# Fitting a minibinder to a YCII-related domain

A tryptophan on a helix is the landmark of this site on a YCII-related domain-containing protein from Actinomycetota. Around it lie more helical surface, a stretch of strand and a loop. Our binder has 92 residues. All structures and outcomes here come from computation, and none from experiment.

Target: MPQAGKSHLVIMFTVGPDDVAEGDRIFASHGEFMKGHPREGDVALLGYSVSKGPELSNPMDANSEPTGNTTFVVDEYYESPAGITRHWQDTTENWPEMSSSAPAWFAKATIVTLHNGTVVQAL

Starting binder: LIFQKLKKMNYDEFKKYIEEQSKEILEKGKGNPRLIASKFIYLGMVAVMYIFIALKAGKFDKEEAYDVAEVLKKFAGDYVNLDWVLEIIEQI

The predicted pose of the binder on its target:
Amino acid sequence: MPQAGKSHLVIMFTVGPDDVAEGDRIFASHGEFMKGHPREGDVALLGYSVSKGPELSNPMDANSEPTGNTTFVVDEYYESPAGITRHWQDTTENWPEMSSSAPAWFAKATIVTLHNGTVVQAL
Amino acid sequence: LIFQKLKKMNYDEFKKYIEEQSKEILEKGKGNPRLIASKFIYLGMVAVMYIFIALKAGKFDKEEAYDVAEVLKKFAGDYVNLDWVLEIIEQI
Repeated sequence: MPQAGKSHLVIMFTVGPDDVAEGDRIFASHGEFMKGHPREGDVALLGYSVSKGPELSNPMDANSEPTGNTTFVVDEYYESPAGITRHWQDTTENWPEMSSSAPAWFAKATIVTLHNGTVVQAL
Repeated sequence: LIFQKLKKMNYDEFKKYIEEQSKEILEKGKGNPRLIASKFIYLGMVAVMYIFIALKAGKFDKEEAYDVAEVLKKFAGDYVNLDWVLEIIEQI
């Protein structure tokens, strides 16, 4: 679980309606791949989730019109920044989608990241 | 497919690829700074993953990895902060 001082990688992918099903498939594969990440030591994965929801025309209003796009949010918590480095090494070497369809899907997305986050508040 | 092509590149070819992709992002995204930022995040991800492959294969060293990352950061300019690319290279 997140604790103050731990590392946080967030990547948000927003795609149009024609690309949602492929996103679902890619992140199901990503979830299986992430099971191989160490859970102890300085590279440890402390928490992982991929969340999905509609993009809203007014993000401050839960009742605003959907834009028609879908956002996937990848949240990864690590013991230290070394965990983020290990993640990219493992993605490169061990996640087959990275050598096939994932890069093309990423290229279609609007991407925002918090790459070197440090947890400053946690409950 | 893209990583299959990248895996065959030496340092000079990869640096040229990054320069060409960066120029294309800026040209095609002209007038749309959020699109430019998004495309540079994507290119940063591609660069990090190829740098891991290339360093492990001995195709170039850390100084060359830093050099390419600095080129990418220069093109990204004020559109998006790509310091995390260099920070990852530091830890390899």

That tryptophan is target Trp88. Binder helix 3 meets it with Met45, Val48, Met49 and Phe52, while Ser38, Ile41 and Tyr42 on the same helix reach the strand around target Ile111. Binder helix 5 also touches the tryptophan, along with target Thr85, His115 and Asn116, and binder helix 1 rests near target Met98 and Pro103.

Each mutant is made from, and compared with, the best design so far, called the reference.

## Q4D/S38I

What happens when binder Gln4 becomes aspartate and Ser38 becomes isoleucine?

Result: Predicted affinity decreases sharply, and the model cannot place the binder reliably. Gln4 has no lasting target contact, whereas Ser38 sits against target Thr110 and hydrogen-bonds to the Ile111 backbone. A branched hydrocarbon may suit that polar spot poorly, though neither edit is tested alone.

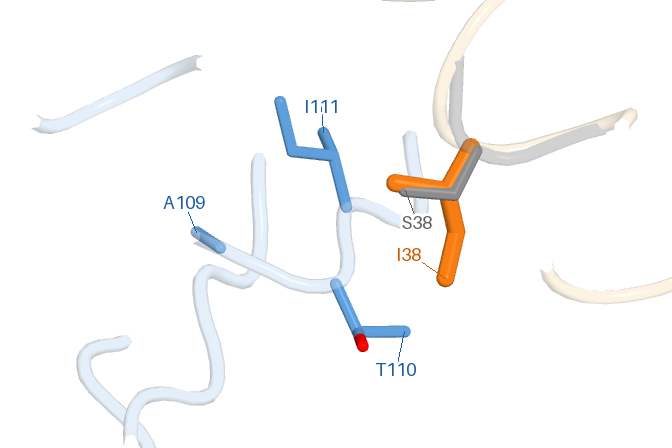
S38I overlaid on the reference pose, with the old side chain gray, the new one orange and target Ala109, Thr110 and Ile111 blue. In every panel, a dashed line is a polar contact in that particular model; the text goes by what most predictions agree on, which may be fewer bonds.

## Y42N/Q91M

How does the binder fare with asparagine for Tyr42 and methionine for Gln91?

Result: It comes out far behind in the prediction. Asn42 still touches target Phe106 and Ile111, but loses Ala107 and the hydrogen bond to the Pro103 backbone. Met91, on helix 5, stays against target Thr85 without glutamine's hydrogen bond and leaves Pro81. Either set of losses could matter.

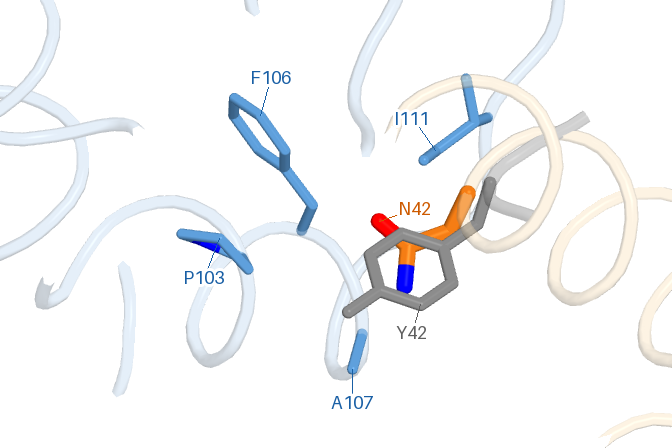
Y42N beside target Pro103, Phe106, Ala107 and Ile111.

## L1V/I88T

What follows from valine at the binder's first position and threonine in place of its Ile88?

Result: The mutant underperforms in silico. Val1 gains a backbone-to-backbone hydrogen bond with target Ser99, but the smaller, more polar Thr88 leaves target Trp88 and only grazes His115. Binder Tyr42 also loses its bond to target Pro103. The losses plausibly outweigh the gain.

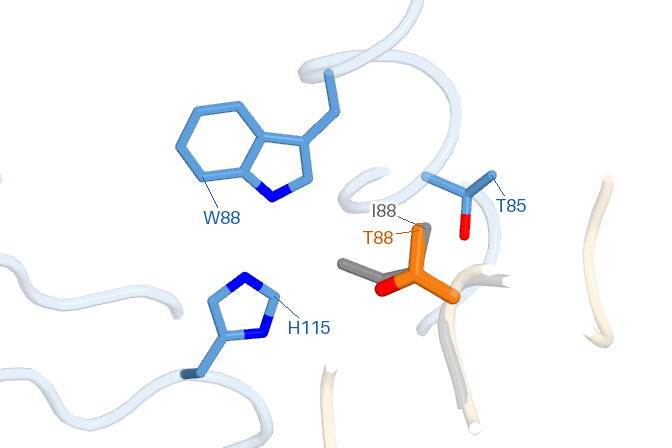
I88T with target Thr85, Trp88 and His115.

## F52W

Suppose binder Phe52 grows into a tryptophan: what would you expect?

Result: This edit is expected to reduce affinity. Phenylalanine lies against target Thr85, Trp88 and Gln89. The larger ring shifts to Gln89, Thr92 and Glu93, hydrogen-bonding to the last, and binder Tyr42 loses its bond to target Pro103. The new polar contact seems poor compensation for leaving the target's tryptophan.

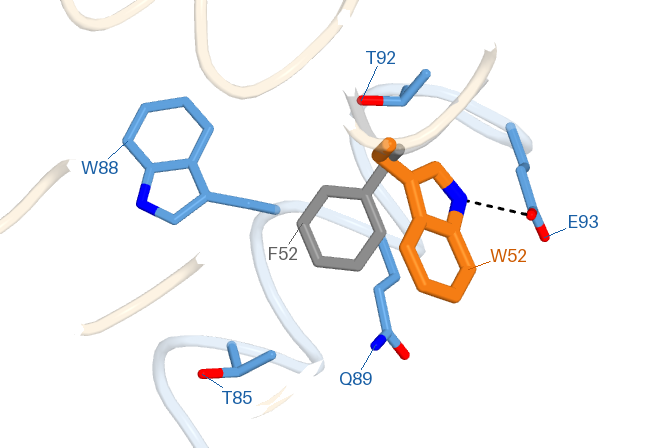
F52W among target Thr85, Trp88, Gln89, Thr92 and Glu93.

## M49F/E63K

What if binder Met49 becomes phenylalanine while Glu63, on helix 4, becomes lysine?

Result: Predicted affinity increases, and this mutant becomes the reference. Position 49 keeps target Thr92 and Met98 and trades Trp88 for Ser99. Position 63 reverses its charge but has no persistent target contact either way. The gain cannot be assigned to one edit.

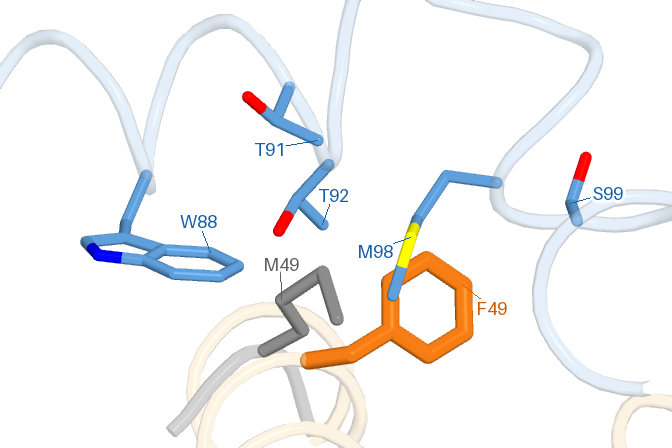
M49F near target Trp88, Thr92, Met98 and Ser99.

## I41W/F52N

Where does tryptophan for binder Ile41, with asparagine for Phe52, take us?

Result: By the model, the mutant is much less likely to bind. Trp41 reaches target Ile11 and Trp88 but leaves Val112. Asn52 offers a hydrogen bond to target Thr92 in place of ring packing across Trp88, Gln89 and Thr92. Binder Val48 also loses target Trp88, suggesting a disturbed hydrophobic centre.

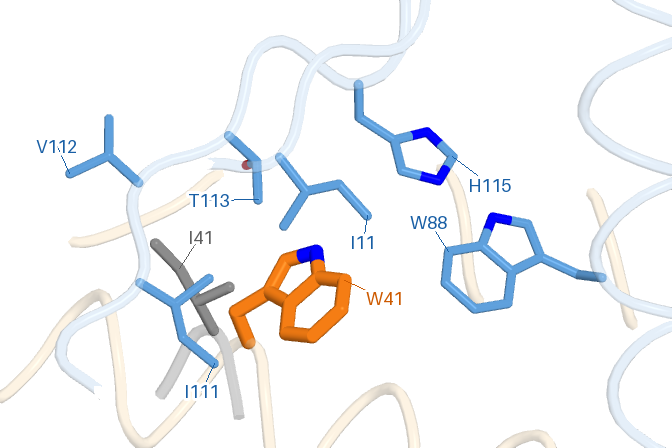
I41W with target Ile11, Trp88, Ile111, Val112 and Thr113.

## L1S

Does it matter if binder Leu1 becomes serine?

Result: Predicted affinity is essentially unchanged, so the reference keeps leucine. Leu1 has no stable partner and serine only brushes target Ser99, as might be expected of a chain end at the rim of an interface.

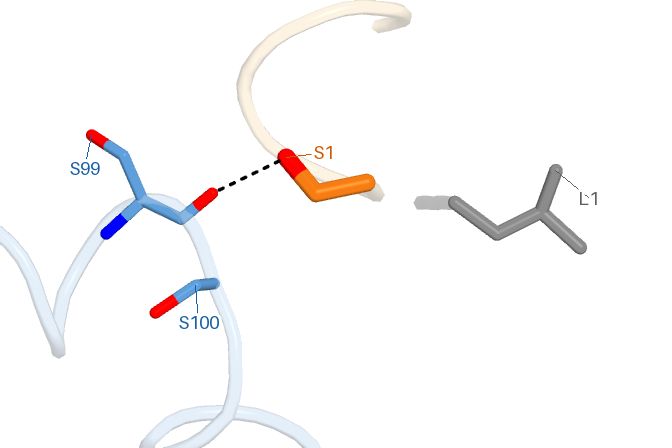
L1S near target Ser99 and Ser100.

## F3Y

What does adding a hydroxyl to binder Phe3, on helix 1, do?

Result: The tyrosine mutant comes out ahead in the prediction and is carried forward. Both rings rest on target Ser99, so the local contacts do not explain the gain. Farther away, binder Ile88 exchanges target His115 for Ile84 and Thr85, hinting at a small shift in how the binder sits.

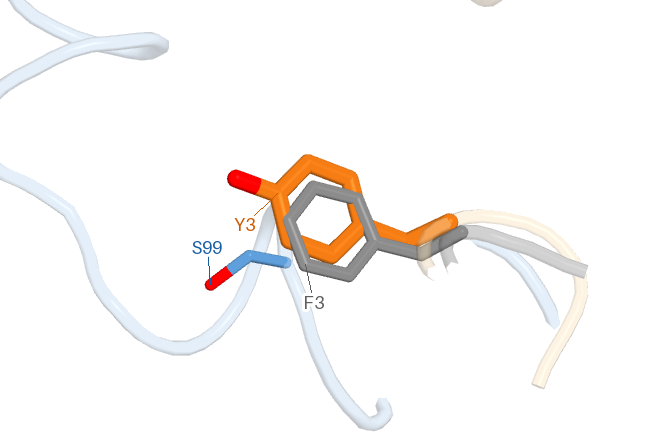
F3Y against target Ser99.

## F49M/Y66L

Now binder Phe49 returns to methionine and Tyr66, on helix 4, becomes leucine: which way does it go?

Result: The pair outperforms the reference in silico, and both edits are kept. Met49 holds target Met98 and reaches Pro103, leaving Thr92 and Ser99. Binder Tyr3 now meets target Thr92 and hydrogen-bonds to its backbone, while binder Lys56 touches target Glu93 without its former salt bridge. The flexible methionine may make room for Tyr3, but Leu66 could contribute indirectly from outside the interface.

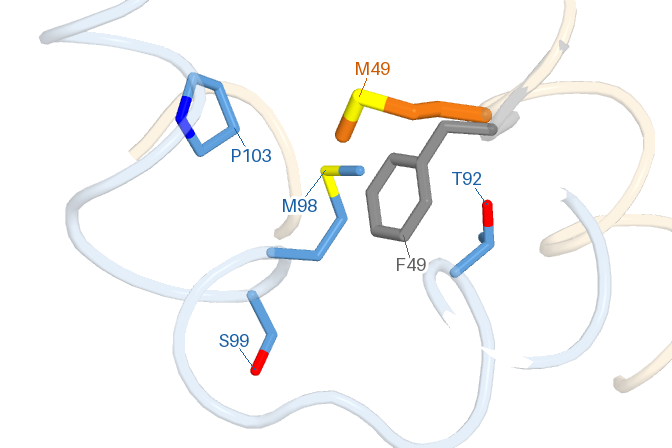
F49M among target Thr92, Met98, Ser99 and Pro103.

## S38H

How does histidine do in place of binder Ser38?

Result: It is expected to reduce affinity greatly. Histidine keeps the contact with target Thr110 and the bond to the Ile111 backbone, and adds packing on Ile111, while binder Tyr3 loses target Thr92. The contacts give no clear cause, but together with the S38I mutant this suggests that position 38 has little room.

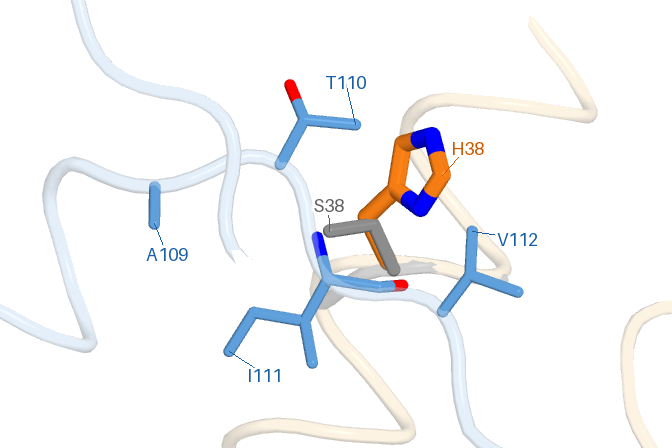
S38H along target Ala109, Thr110, Ile111 and Val112.

## I53T

What about threonine for Ile53, on binder helix 3?

Result: Predicted affinity decreases steeply. Either residue only skims target Thr92, so direct contact explains little. However, binder Ile2 loses target Pro103 and binder Tyr3 loses target Thr92. The hydrophobic isoleucine may help hold helix 1 in position.

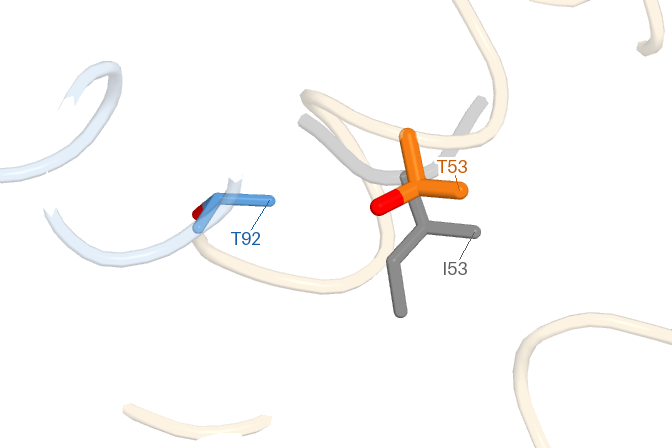
I53T next to target Thr92.

## I41V/Y42I

What happens along the target strand when binder Ile41 becomes valine and Tyr42 becomes isoleucine?

Result: This mutant falls far behind in the prediction. Val41 keeps target Ile111 and Thr113 but misses Val112. Ile42 touches target Ile111 instead of Phe106 and Ala107, and binder Met45 loses target Phe13. The smaller side chains probably leave this hydrophobic patch underfilled.

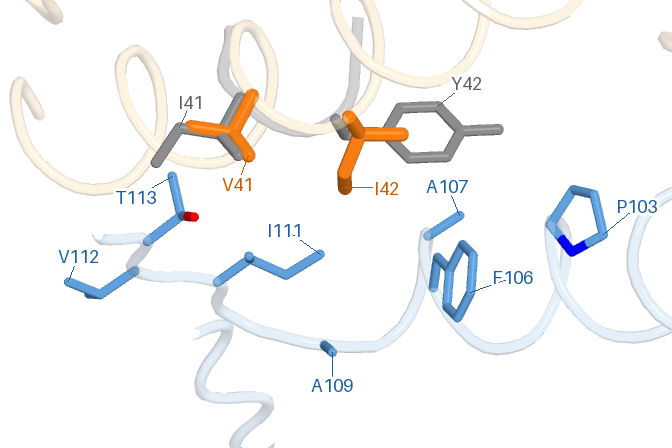
I41V/Y42I facing target Phe106, Ala107, Ile111, Val112 and Thr113.

## K56N/E87S

What is the effect of swapping binder Lys56 and Glu87 for neutral asparagine and serine?

Result: The mutant runs about level in the prediction, and the reference stands. Asn56 still touches target Glu93, and Ser87 still hydrogen-bonds to target Asn116, so these charges appear dispensable. Binder Tyr3 loses target Thr92 here too, a warning against blaming that loss alone in other mutants.

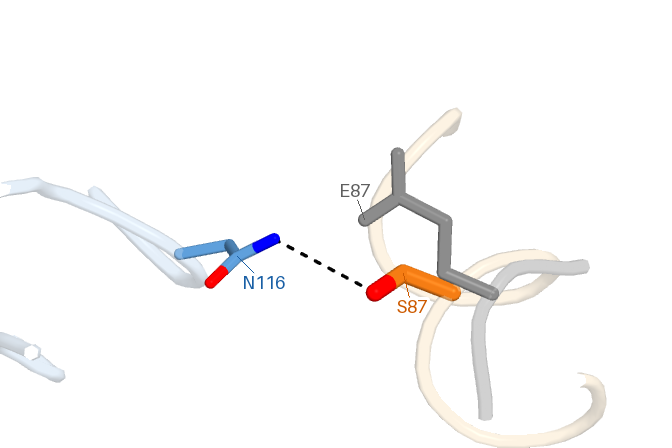
E87S beside target Asn116.

## Y42K/F52Y

How do lysine at binder position 42 and tyrosine at 52 compare with the reference?

Result: Together they underperform by a wide margin in silico. Lys42 keeps the tyrosine's partners and adds hydrogen bonds to the backbone of target Phe106, Ala107 and Ala109. Tyr52 bonds to target Glu93 but leaves Trp88. The added bonds may not repay the lost aromatic packing or the cost of partly burying a charge.

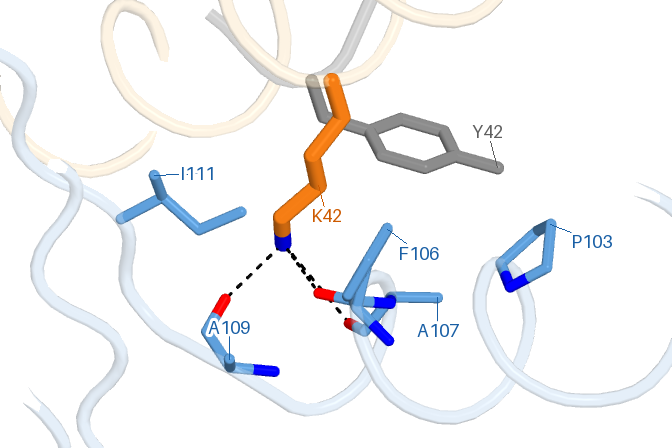
Y42K with target Pro103, Phe106, Ala107, Ala109 and Ile111.

## F52W/E87D

What if tryptophan at binder position 52 comes with aspartate for Glu87?

Result: The model makes binding much less likely. Asp87 preserves the hydrogen bond to target Asn116. Trp52 keeps target Gln89 and bonds to Glu93, but gives up Trp88 and Thr92. Given the earlier F52W mutant, the larger ring is the likelier cause.

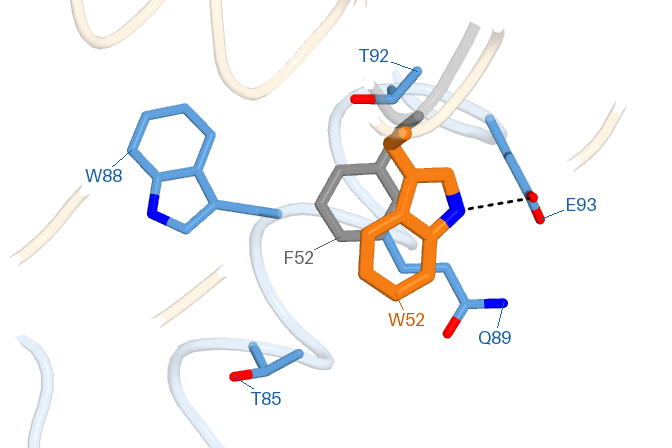
F52W alongside target Thr85, Trp88, Gln89 and Thr92.

## F52L

And leucine, hydrophobic but not aromatic, for binder Phe52?

Result: A large decrease in predicted affinity follows. Leucine retains target Trp88 and Gln89 but falls short of Thr92, and binder Met49 moves from target Pro103 to Trp88 and Thr92. Simply touching the tryptophan seems insufficient, and the ring's reach and flat face probably count as well.

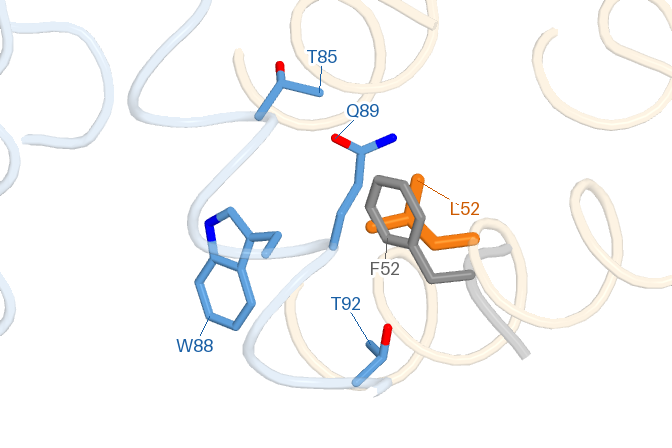
F52L against target Thr85, Trp88, Gln89 and Thr92.

## F52Y

What does tyrosine at binder position 52 do on its own?

Result: The prediction puts it far behind the reference. As in the Y42K/F52Y mutant, the ring keeps target Gln89 and Thr92, bonds to Glu93 and loses Trp88. The hydroxyl may draw it away from the tryptophan. This edit could account for that earlier outcome, leaving the effect of Lys42 uncertain.

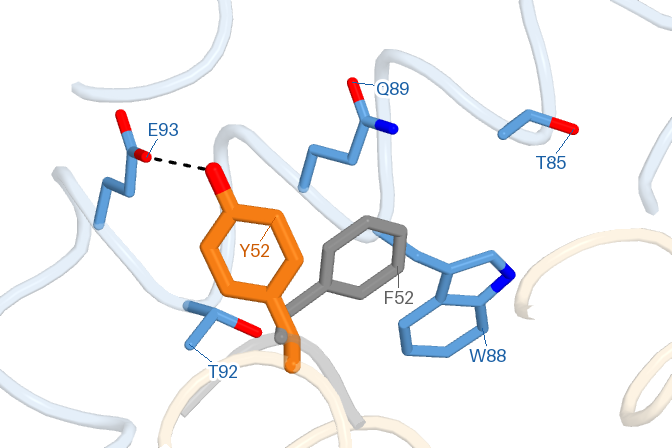
F52Y among target Thr85, Trp88, Gln89, Thr92 and Glu93.

## M49F/W84K

What comes of phenylalanine at binder position 49 combined with lysine for Trp84, on helix 5?

Result: The pair is expected to reduce affinity severely, and no dependable bound arrangement emerges. In the reference, Met49 touches target Met98 and Pro103, and Trp84 lies against target His115. Because an earlier reference accommodates Phe49, suspicion falls on losing the Trp84 ring, though that edit is not isolated.

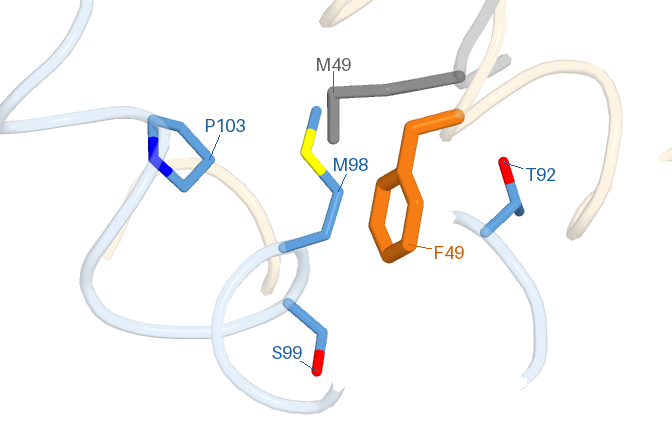
M49F with target Thr92, Met98, Ser99 and Pro103.

## Y3I

How does the binder respond when its Tyr3 becomes isoleucine?

Result: It strongly underperforms in silico. Tyrosine reaches target Thr92 and Ser99 and bonds to the Thr92 backbone, whereas isoleucine merely grazes Met98 and Pro103. Binder Met49 also loses target Pro103. A short, branched side chain apparently cannot span the gap that an aromatic ring covers.

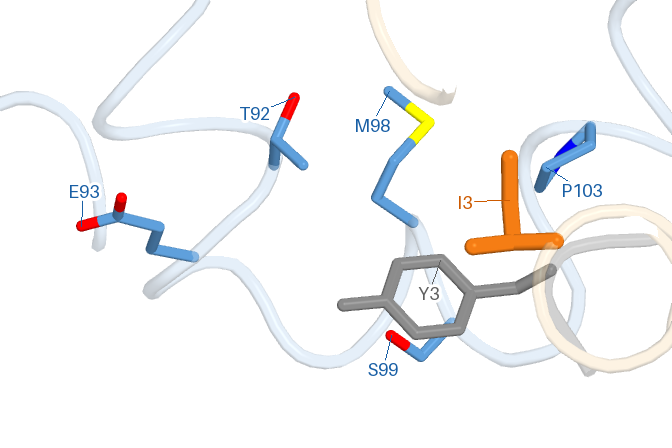
Y3I near target Thr92, Glu93, Met98, Ser99 and Pro103.

## The design with F3Y/E63K/Y66L

The best design is the reference established by F49M/Y66L. With methionine restored at 49, it differs from the start by F3Y/E63K/Y66L, and of these positions only Tyr3 steadily touches the target. It comes out far ahead of the start in the prediction, with a confidently modelled interface.

Final binder: LIYQKLKKMNYDEFKKYIEEQSKEILEKGKGNPRLIASKFIYLGMVAVMYIFIALKAGKFDKKEALDVAEVLKKFAGDYVNLDWVLEIIEQI

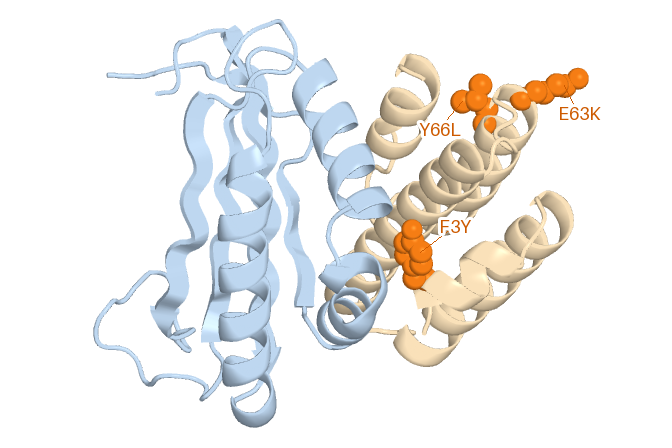
The final complex, with the target pale blue, the binder pale orange and the side chains changed by F3Y/E63K/Y66L as orange spheres.

## What does this target want from a binder?

The predictions favor a hydrophobic face around target Trp88, supplied by binder Met45, Val48, Phe52 and Ile88. The evidence is strongest at 52, where phenylalanine spans target Trp88, Gln89 and Thr92 and is preferred to tryptophan, tyrosine and leucine. Near the target strand, they favor a small serine at binder position 38, bonded to the backbone of target Ile111. Paired edits also suggest keeping binder Ile41 on that strand, Tyr42 against target Phe106 and Ala107, and Trp84 against target His115.

Toward target Thr92 and Ser99, the model prefers tyrosine at binder position 3 and isoleucine at 53. Methionine at 49 covers target Met98 and Pro103, although its advantage over phenylalanine is not isolated. Binder positions 1, 56 and 87 appear to tolerate small polar residues.

By these predictions, the things to avoid are bulk at binder position 38, smaller or more polar replacements for the hydrophobic residues at the interface, and new hydrogen bonds gained at the cost of packing against target Trp88.